# Editing a nanobody against an Intestinibacter RNA methyltransferase

Target, an RNA methyltransferase from Intestinibacter sp.: KSFLNLLENKGIKIYKATNKIFLEMVDTENTQGILGVLKYKEKDLVNNINGDHQFVLILDRIQDPGNMGTIIRTADSAGVDAIILLKGCVDIYNPKVIRSTMGSIFDMNIIHATQDEAVDFLKENDFNIVSSYLQTDNYYHETNYEGKIALVIGNEANGINDDLISKSDKLIKIPIYGKAESLNAAISAAILMYEIKKYLI

Starting nanobody: DVQLVESGGGLVQPGGSLRLSCAASESLSSIRILAWYRQGPGEQRELVAVIYSSGSIRYADSVKGRFTISRDNAKNMVYLLMSNLRPEDTAVYYCNRYRKPPWGQGTQVTVSS

The predicted pose of the binder on its target:
Amino acid sequence: KSFLNLLENKGIKIYKATNKIFLEMVDTENTQGILGVLKYKEKDLVNNINGDHQFVLILDRIQDPGNMGTIIRTADSAGVDAIILLKGCVDIYNPKVIRSTMGSIFDMNIIHATQDEAVDFLKENDFNIVSSYLQTDNYYHETNYEGKIALVIGNEANGINDDLISKSDKLIKIPIYGKAESLNAAISAAILMYEIKKYLI
Amino acid sequence: DVQLVESGGGLVQPGGSLRLSCAASESLSSIRILAWYRQGPGEQRELVAVIYSSGSIRYADSVKGRFTISRDNAKNMVYLLMSNLRPEDTAVYYCNRYRKPPWGQGTQVTVSS
Repeated sequence: KSFLNLLENKGIKIYKATNKIFLEMVDTENTQGILGVLKYKEKDLVNNINGDHQFVLILDRIQDPGNMGTIIRTADSAGVDAIILLKGCVDIYNPKVIRSTMGSIFDMNIIHATQDEAVDFLKENDFNIVSSYLQTDNYYHETNYEGKIALVIGNEANGINDDLISKSDKLIKIPIYGKAESLNAAISAAILMYEIKKYLI
Repeated sequence: DVQLVESGGGLVQPGGSLRLSCAASESLSSIRILAWYRQGPGEQRELVAVIYSSGSIRYADSVKGRFTISRDNAKNMVYLLMSNLRPEDTAVYYCNRYRKPPWGQGTQVTVSS
């Protein structure tokens, strides 16, 4: 009751529904009886990435909701200043993605952009574009990371598109010592984000 | 050393239109992001519109649907077509490379009946 009074004092609209109607509105079995409806506002690069930002993450066609949620949560933990979603990524406002971020989606600076917009913006603002790419000879842990860094993580199956690879300043890979052919995209992103973060502290 | 000079401002009635021009001293094809900004009386300079070399365009919410940015690389010109002008659009308008000082003198737009 005091929580509801706090919301009303802030001018937040509150709606009540019967339990039956409420359960039809939500997409989870374990609801807490409250549903928040938030305004969706599109963010752009020029208004949301400023000169103090040193570390951004670019996602090229990350399509699995679990991977997306894990990447967003990890980026929050690693202190990534912004996430840029290129075309073809899963809808981050999908309830499964939102739940898998464990709240981080609301704290992260997440921006949708076309690839050409992102590359122009990154180059104009002096970011070094560093792409995860299995066919390079450059290991992530043998690479120095200087200045502003934009880390690119690609599609779970197909990796980063060729045009973006050609526009990258560095290509890096995580060595595989076992029989697996590749790592999960979210795990790869986590390893690379934390390695790069070491150079930006 | 890109020099960008704004022109085309003036006094206009509410609902009217103006086209602002921005002449560049060097080829626009080498400039990745061009922007129009404005600064109203007692206000901070705010971003109004940007145009990327790729052709992508973004507008501030306050001007979306009313303003149109364009570039003519052959003439080294950037334009801002302002339609359905409102008193709150009154400001000095600046054209520049995105986040690259120095600022020019700008061009005054005054919307008053």

The site centered on an acidic helical face of the target (D116, E117, D120, E124), with hydrophobic V46 and F121 nearby. Every structure and outcome here came from computation, with nothing measured. Numbering runs sequentially along each chain, without an antibody scheme. Edited residues are the binder's, and the partners they touch are the target's.

## 1. Positions 32, 98 and 99

The edits were R to K at position 32, Y to R at 98 and R to S at 99. R32 lay against target D120, K123 and E124, forming a salt bridge with D120. In CDR3, Y98 touched V46 and F121, while R99 reached I49, N50 and N125.

Predicted affinity improved, making this the incumbent. K32 traded its salt bridge for a backbone hydrogen bond to E124, R98 paired with E124 and D126, and S99 only grazed V46. Engaging E124 more fully may have helped, though no edit was isolated.

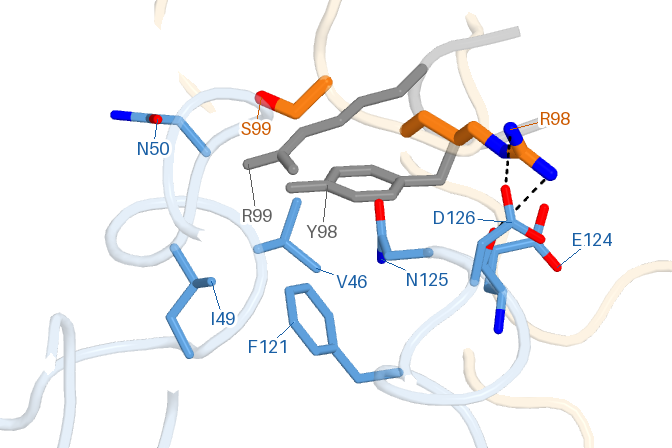
Y to R at 98 and R to S at 99 near target V46, E124 and D126, with old side chains gray, new ones orange and target residues blue. Dashes in these pictures mark polar contacts in a single prediction; some don't hold up in repeat predictions, and the text doesn't count them.

## 2. Positions 33 and 54

This variant took I to Y at position 33 and S to Y at 54. I33, in CDR1, sat against target V46, D120, F121 and E124. S54, in CDR2, touched D116 and hydrogen-bonded to D120 through its backbone.

The variant was dropped, with far worse predicted binding. It had no reliable pose to inspect, but either ring could have crowded a close-fitting spot.

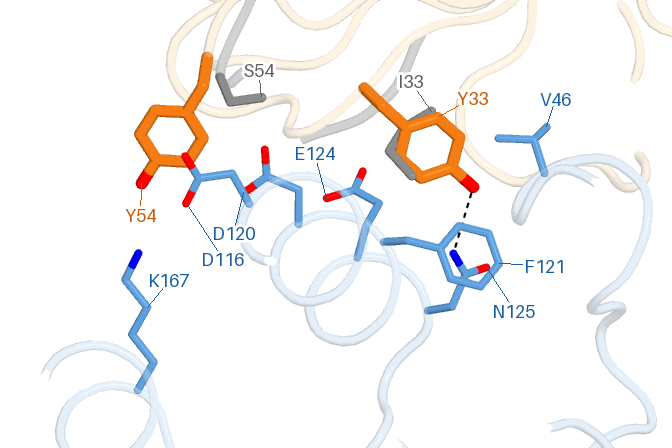
I to Y at 33 and S to Y at 54, with target V46, D116, D120 and F121.

## 3. Positions 31 and 99

Next came I to V at position 31 and S to V at 99. The old residues only brushed target E124 and V46, respectively.

With these edits, the binder was expected to bind about equally well, so the incumbent stayed. V31 remained peripheral. V99 gained contacts with V46, N50, F121 and N125, but binder R98 lost its salt bridge to E124, perhaps cancelling the benefit.

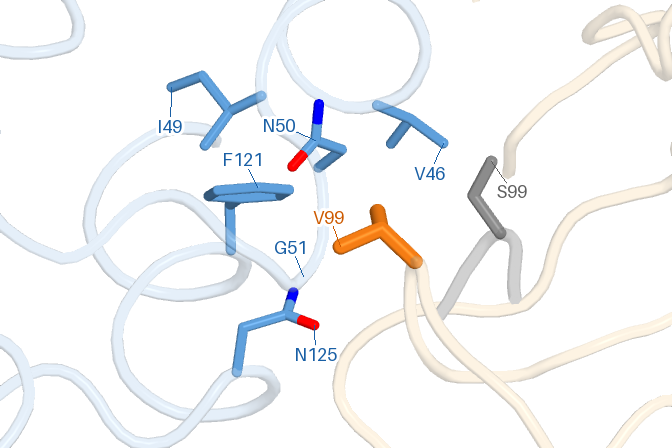
S to V at 99, with target V46, N50, F121 and N125.

## 4. Positions 33, 58 and 98

The edits were I to Y at position 33, R to Y at 58 and R to N at 98. I33 nestled by target V46 and F121, R58 paired with E117, and R98 with E124 and D126.

Predicted affinity was badly compromised, and no trustworthy pose emerged. Y33 had now appeared in two such variants, suggesting limited room, although removing two salt bridges was also a plausible cause.

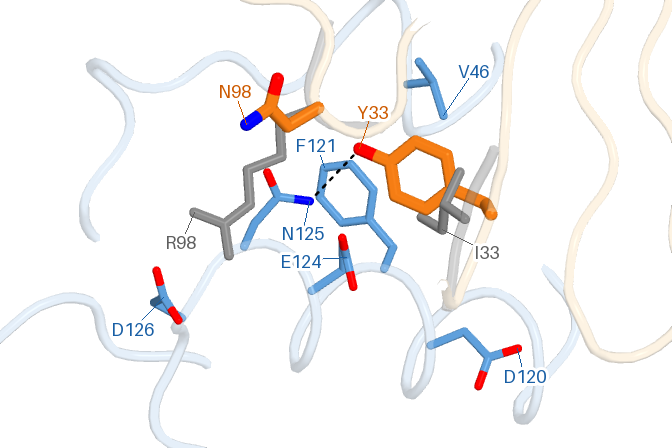
I to Y at 33 and R to N at 98, with target F121, E124 and D126.

## 5. Positions 32 and 33

This variant combined K to Y at position 32 with I to V at 33. K32 lay along target D120, K123 and E124, and I33 touched V46, D120, F121 and E124.

It was a keeper, predicted to bind better, and became the incumbent. Y32 retained the lysine's contacts. V33 gave up V46 but added a backbone hydrogen bond to E124, while binder L47 and S99 picked up V46. Possibly the ring covered the helix well and the smaller valine let the loop settle closer.

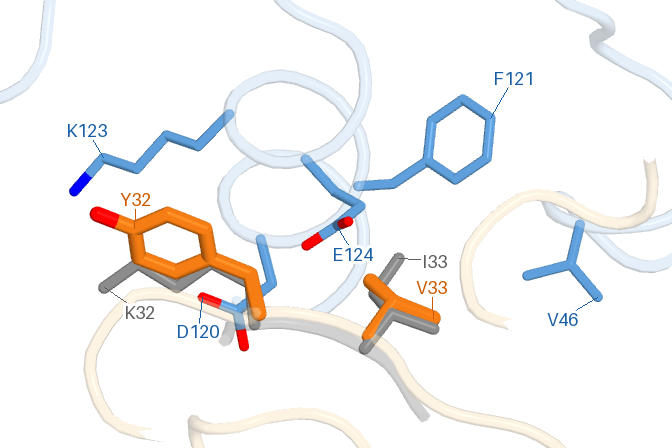
K to Y at 32 and I to V at 33, with target D120, F121, K123 and E124.

## 6. Positions 33, 98 and 100

The edits were V to I at position 33, R to S at 98 and K to S at 100. V33 touched target D120, F121 and E124, R98 paired with E124 and D126, and K100 had no steady partner.

Modelled binding came out about the same, leaving the incumbent in place. I33 regained V46 and kept the backbone bond to E124, while both serines made only glancing contact. The R98 salt bridges were apparently dispensable in this combination.

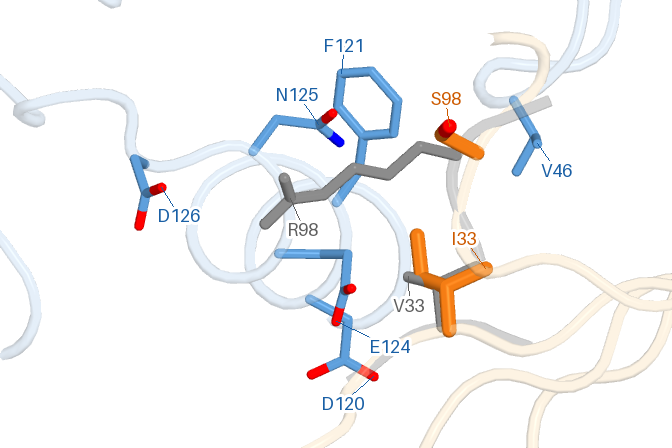
V to I at 33 and R to S at 98, with target V46, E124 and D126.

## 7. Positions 33 and 56

Here the edits were V to D at position 33 and S to G at 56. V33 sat by target D120, F121 and E124, and S56 hydrogen-bonded to E117.

Predicted affinity fell sharply, with no dependable pose. Aspartate probably brought negative charge too close to two target carboxylates, and glycine removed a hydrogen-bonding hydroxyl.

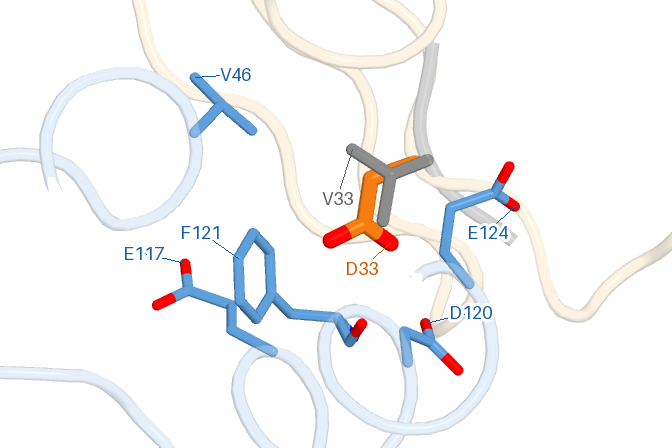
V to D at 33, laid onto the earlier design's pose, with target D120, F121 and E124.

## 8. Positions 53 and 98

This variant took S to R at position 53 and R to S at 98. S53 bonded to target D120 through both backbone and side chain. R98 held E124 and D126.

Predicted binding was better, and this became the incumbent. R53 kept only the backbone bond, and S98 hydrogen-bonded to N125. Binder K100, replaced in variant 6 but retained here, now formed a salt bridge with E124 and bonded to its backbone. Shortening residue 98 may have let the lysine in, though R53's charge could also have suited the acidic surface.

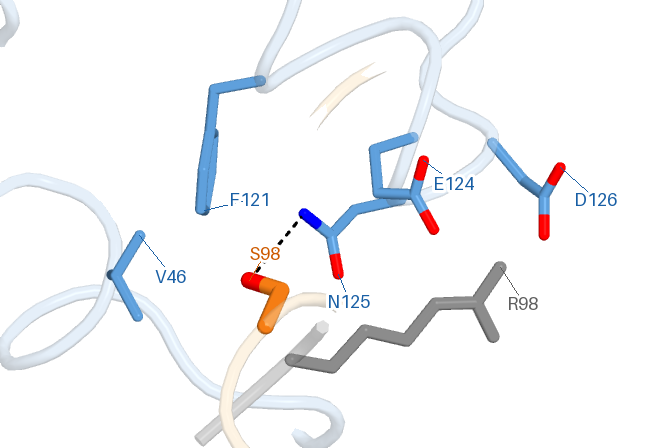
R to S at 98, with target E124, N125 and D126.

## 9. Positions 54 and 58

The edits were S to R at position 54 and R to N at 58. S54 touched target D116 and bonded to D120 through backbone and hydroxyl. R58 formed salt bridges with E42 and E117.

With both edits, the binder was predicted to bind worse. R54 paired with D116 but lost the side-chain bond to D120 and approached the positive target K167. N58 hydrogen-bonded to D44 and E117. Repulsion and the lost R58 salt bridges plausibly outweighed the gains.

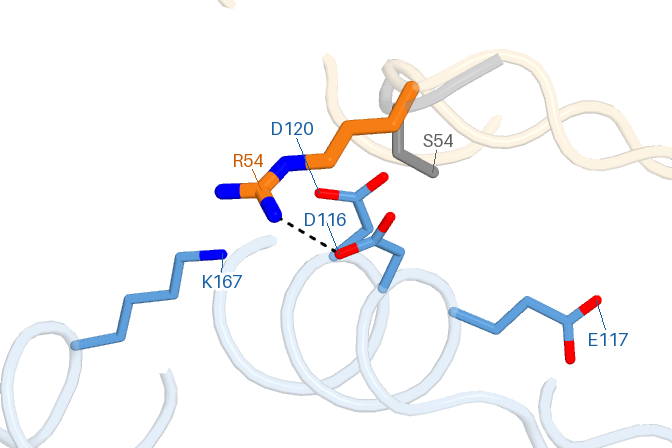
S to R at 54, with target D116, D120 and K167.

## 10. Positions 32, 52 and 53

This variant carried Y to A at position 32, Y to W at 52 and R to Y at 53. Y32 covered target D120, K123 and E124, Y52 rested on E117 and D120, and R53's backbone bonded to D120.

Predicted affinity was severely compromised, and the pose was too uncertain to read. Lost packing at 32 or added ring bulk in CDR2 could have been responsible.

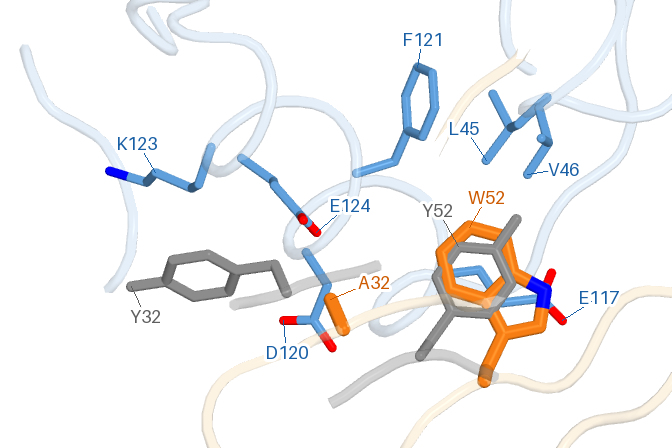
Y to A at 32 and Y to W at 52, with target E117, D120, K123 and E124.

## 11. Positions 54 and 56

The edits were S to Y at position 54 and S to H at 56. These serines hydrogen-bonded to target D120 and E117, respectively.

This one was dropped, as modelled binding was far worse. Y54 hardly reached D120, and H56 leaned on T114 and E117 without a hydrogen bond. The rings seemed unable to replace short hydroxyl-to-carboxylate bonds.

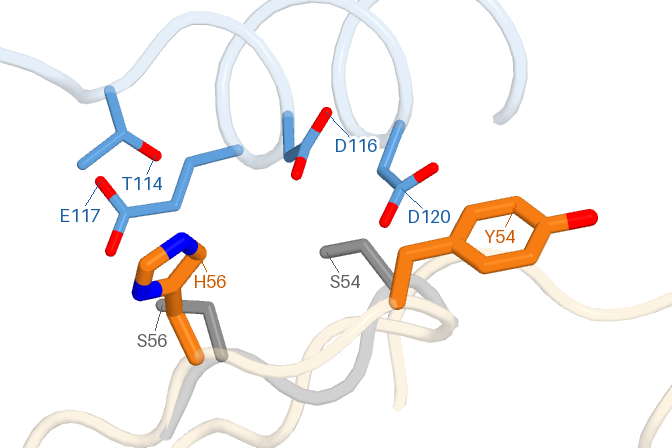
S to Y at 54 and S to H at 56, with target T114, E117 and D120.

## 12. Positions 54 and 56

The same serines, bonded to target D120 and E117, were edited again: S to T at position 54 and S to K at 56.

With this pair, the binder was expected to bind far worse. T54 preserved the serine's contacts, whereas K56 touched E117 with neither a hydrogen bond nor a salt bridge. That pointed toward position 56, although threonine's extra methyl was not tested alone.

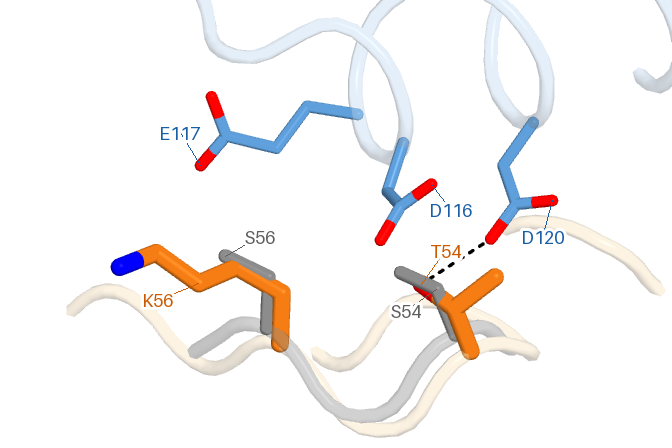
S to T at 54 and S to K at 56, with target D116, E117 and D120.

## 13. Positions 32, 56 and 99

The edits were Y to Q at position 32, S to A at 56 and S to A at 99. Y32 lay along target D120, K123 and E124, S56 bonded to E117, and S99 skimmed V46.

Predicted affinity was compromised. Q32 and A99 kept the same partners, but A56 could not hydrogen-bond to E117. The missing hydroxyl was a likely cost, perhaps along with the missing ring.

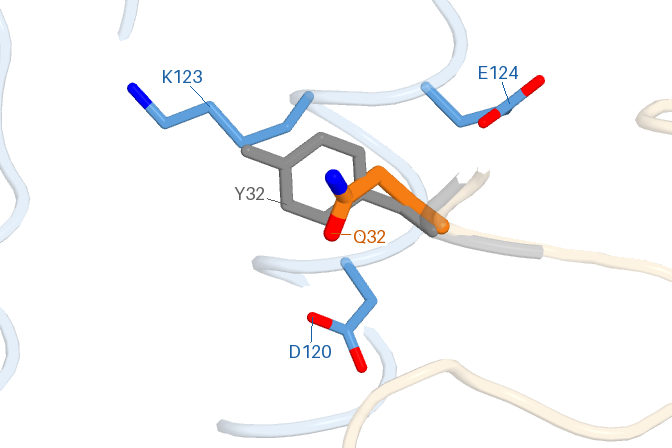
Y to Q at 32, with target D120, K123 and E124.

## 14. Positions 32 and 54

This variant paired Y to A at position 32 with S to D at 54. Y32 spanned target D120, K123 and E124, and S54 sat by D116 and D120.

It was dropped, with far weaker predicted binding and no credible pose. Alanine presumably left the helix uncovered, while aspartate faced two like charges.

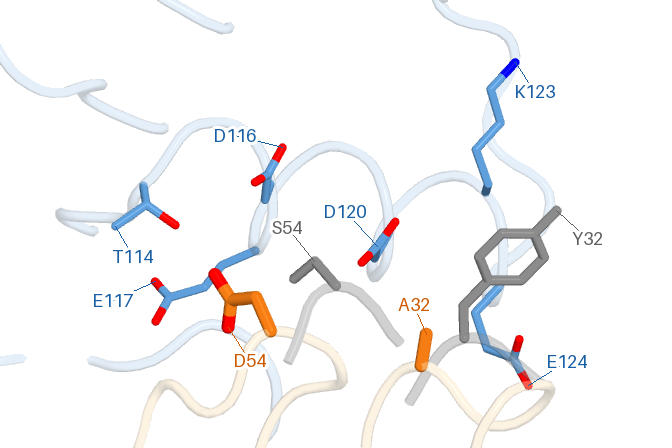
Y to A at 32 and S to D at 54, with target D116, D120, K123 and E124.

## 15. Positions 32, 98 and 100

The edits were Y to K at position 32, S to N at 98 and K to S at 100. Y32 rested on target D120, K123 and E124, S98 bonded to N125, and K100 paired with E124.

With these edits, the binder was predicted to bind far worse. K32 kept the tyrosine's contacts, but N98 scarcely met N125 and S100 had no steady partner. Binder V33 and R53 also lost their backbone bonds. Removing K100 may have mattered more here than in variant 6, since it now held E124.

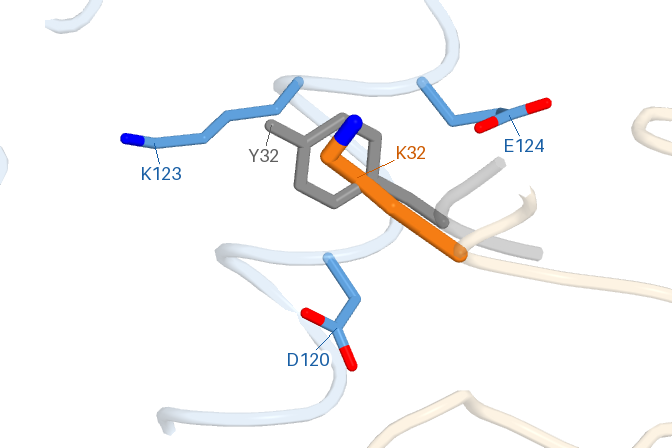
Y to K at 32, with target D120, K123 and E124.

## What this target wants

The best design was variant 8, carrying Y32, V33, R53, S98 and S99. Its modelled interface was confident, and its predicted binding was far better than the start's.

Final nanobody: DVQLVESGGGLVQPGGSLRLSCAASESLSSIYVLAWYRQGPGEQRELVAVIYRSGSIRYADSVKGRFTISRDNAKNMVYLLMSNLRPEDTAVYYCNRSSKPPWGQGTQVTVSS

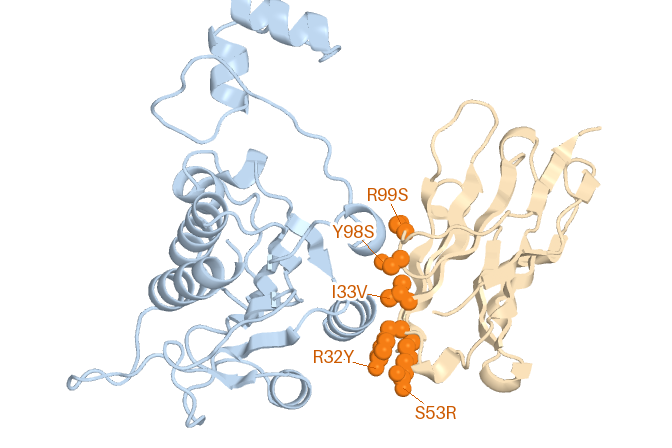
The final complex, target pale blue and binder pale orange, with side chains that differ from the start as orange spheres.

The predictions favored a large residue at binder position 32, with tyrosine in the best design, and valine or isoleucine at 33, both bonding to target E124 through their backbones. In CDR2 they favored serines at 54 and 56 for D120 and E117, Y52 against the helix, and R58 pairing with E42 and E117. In CDR3, R97 and K100 held E124 beside a small S98, while framework L47 covered V46.

The predictions disfavored tyrosine at 33, aspartate at 33 or 54, alanine at 32, and every tested replacement of S54 or S56, even positive ones. Because edits always came in groups, these preferences remained inferences.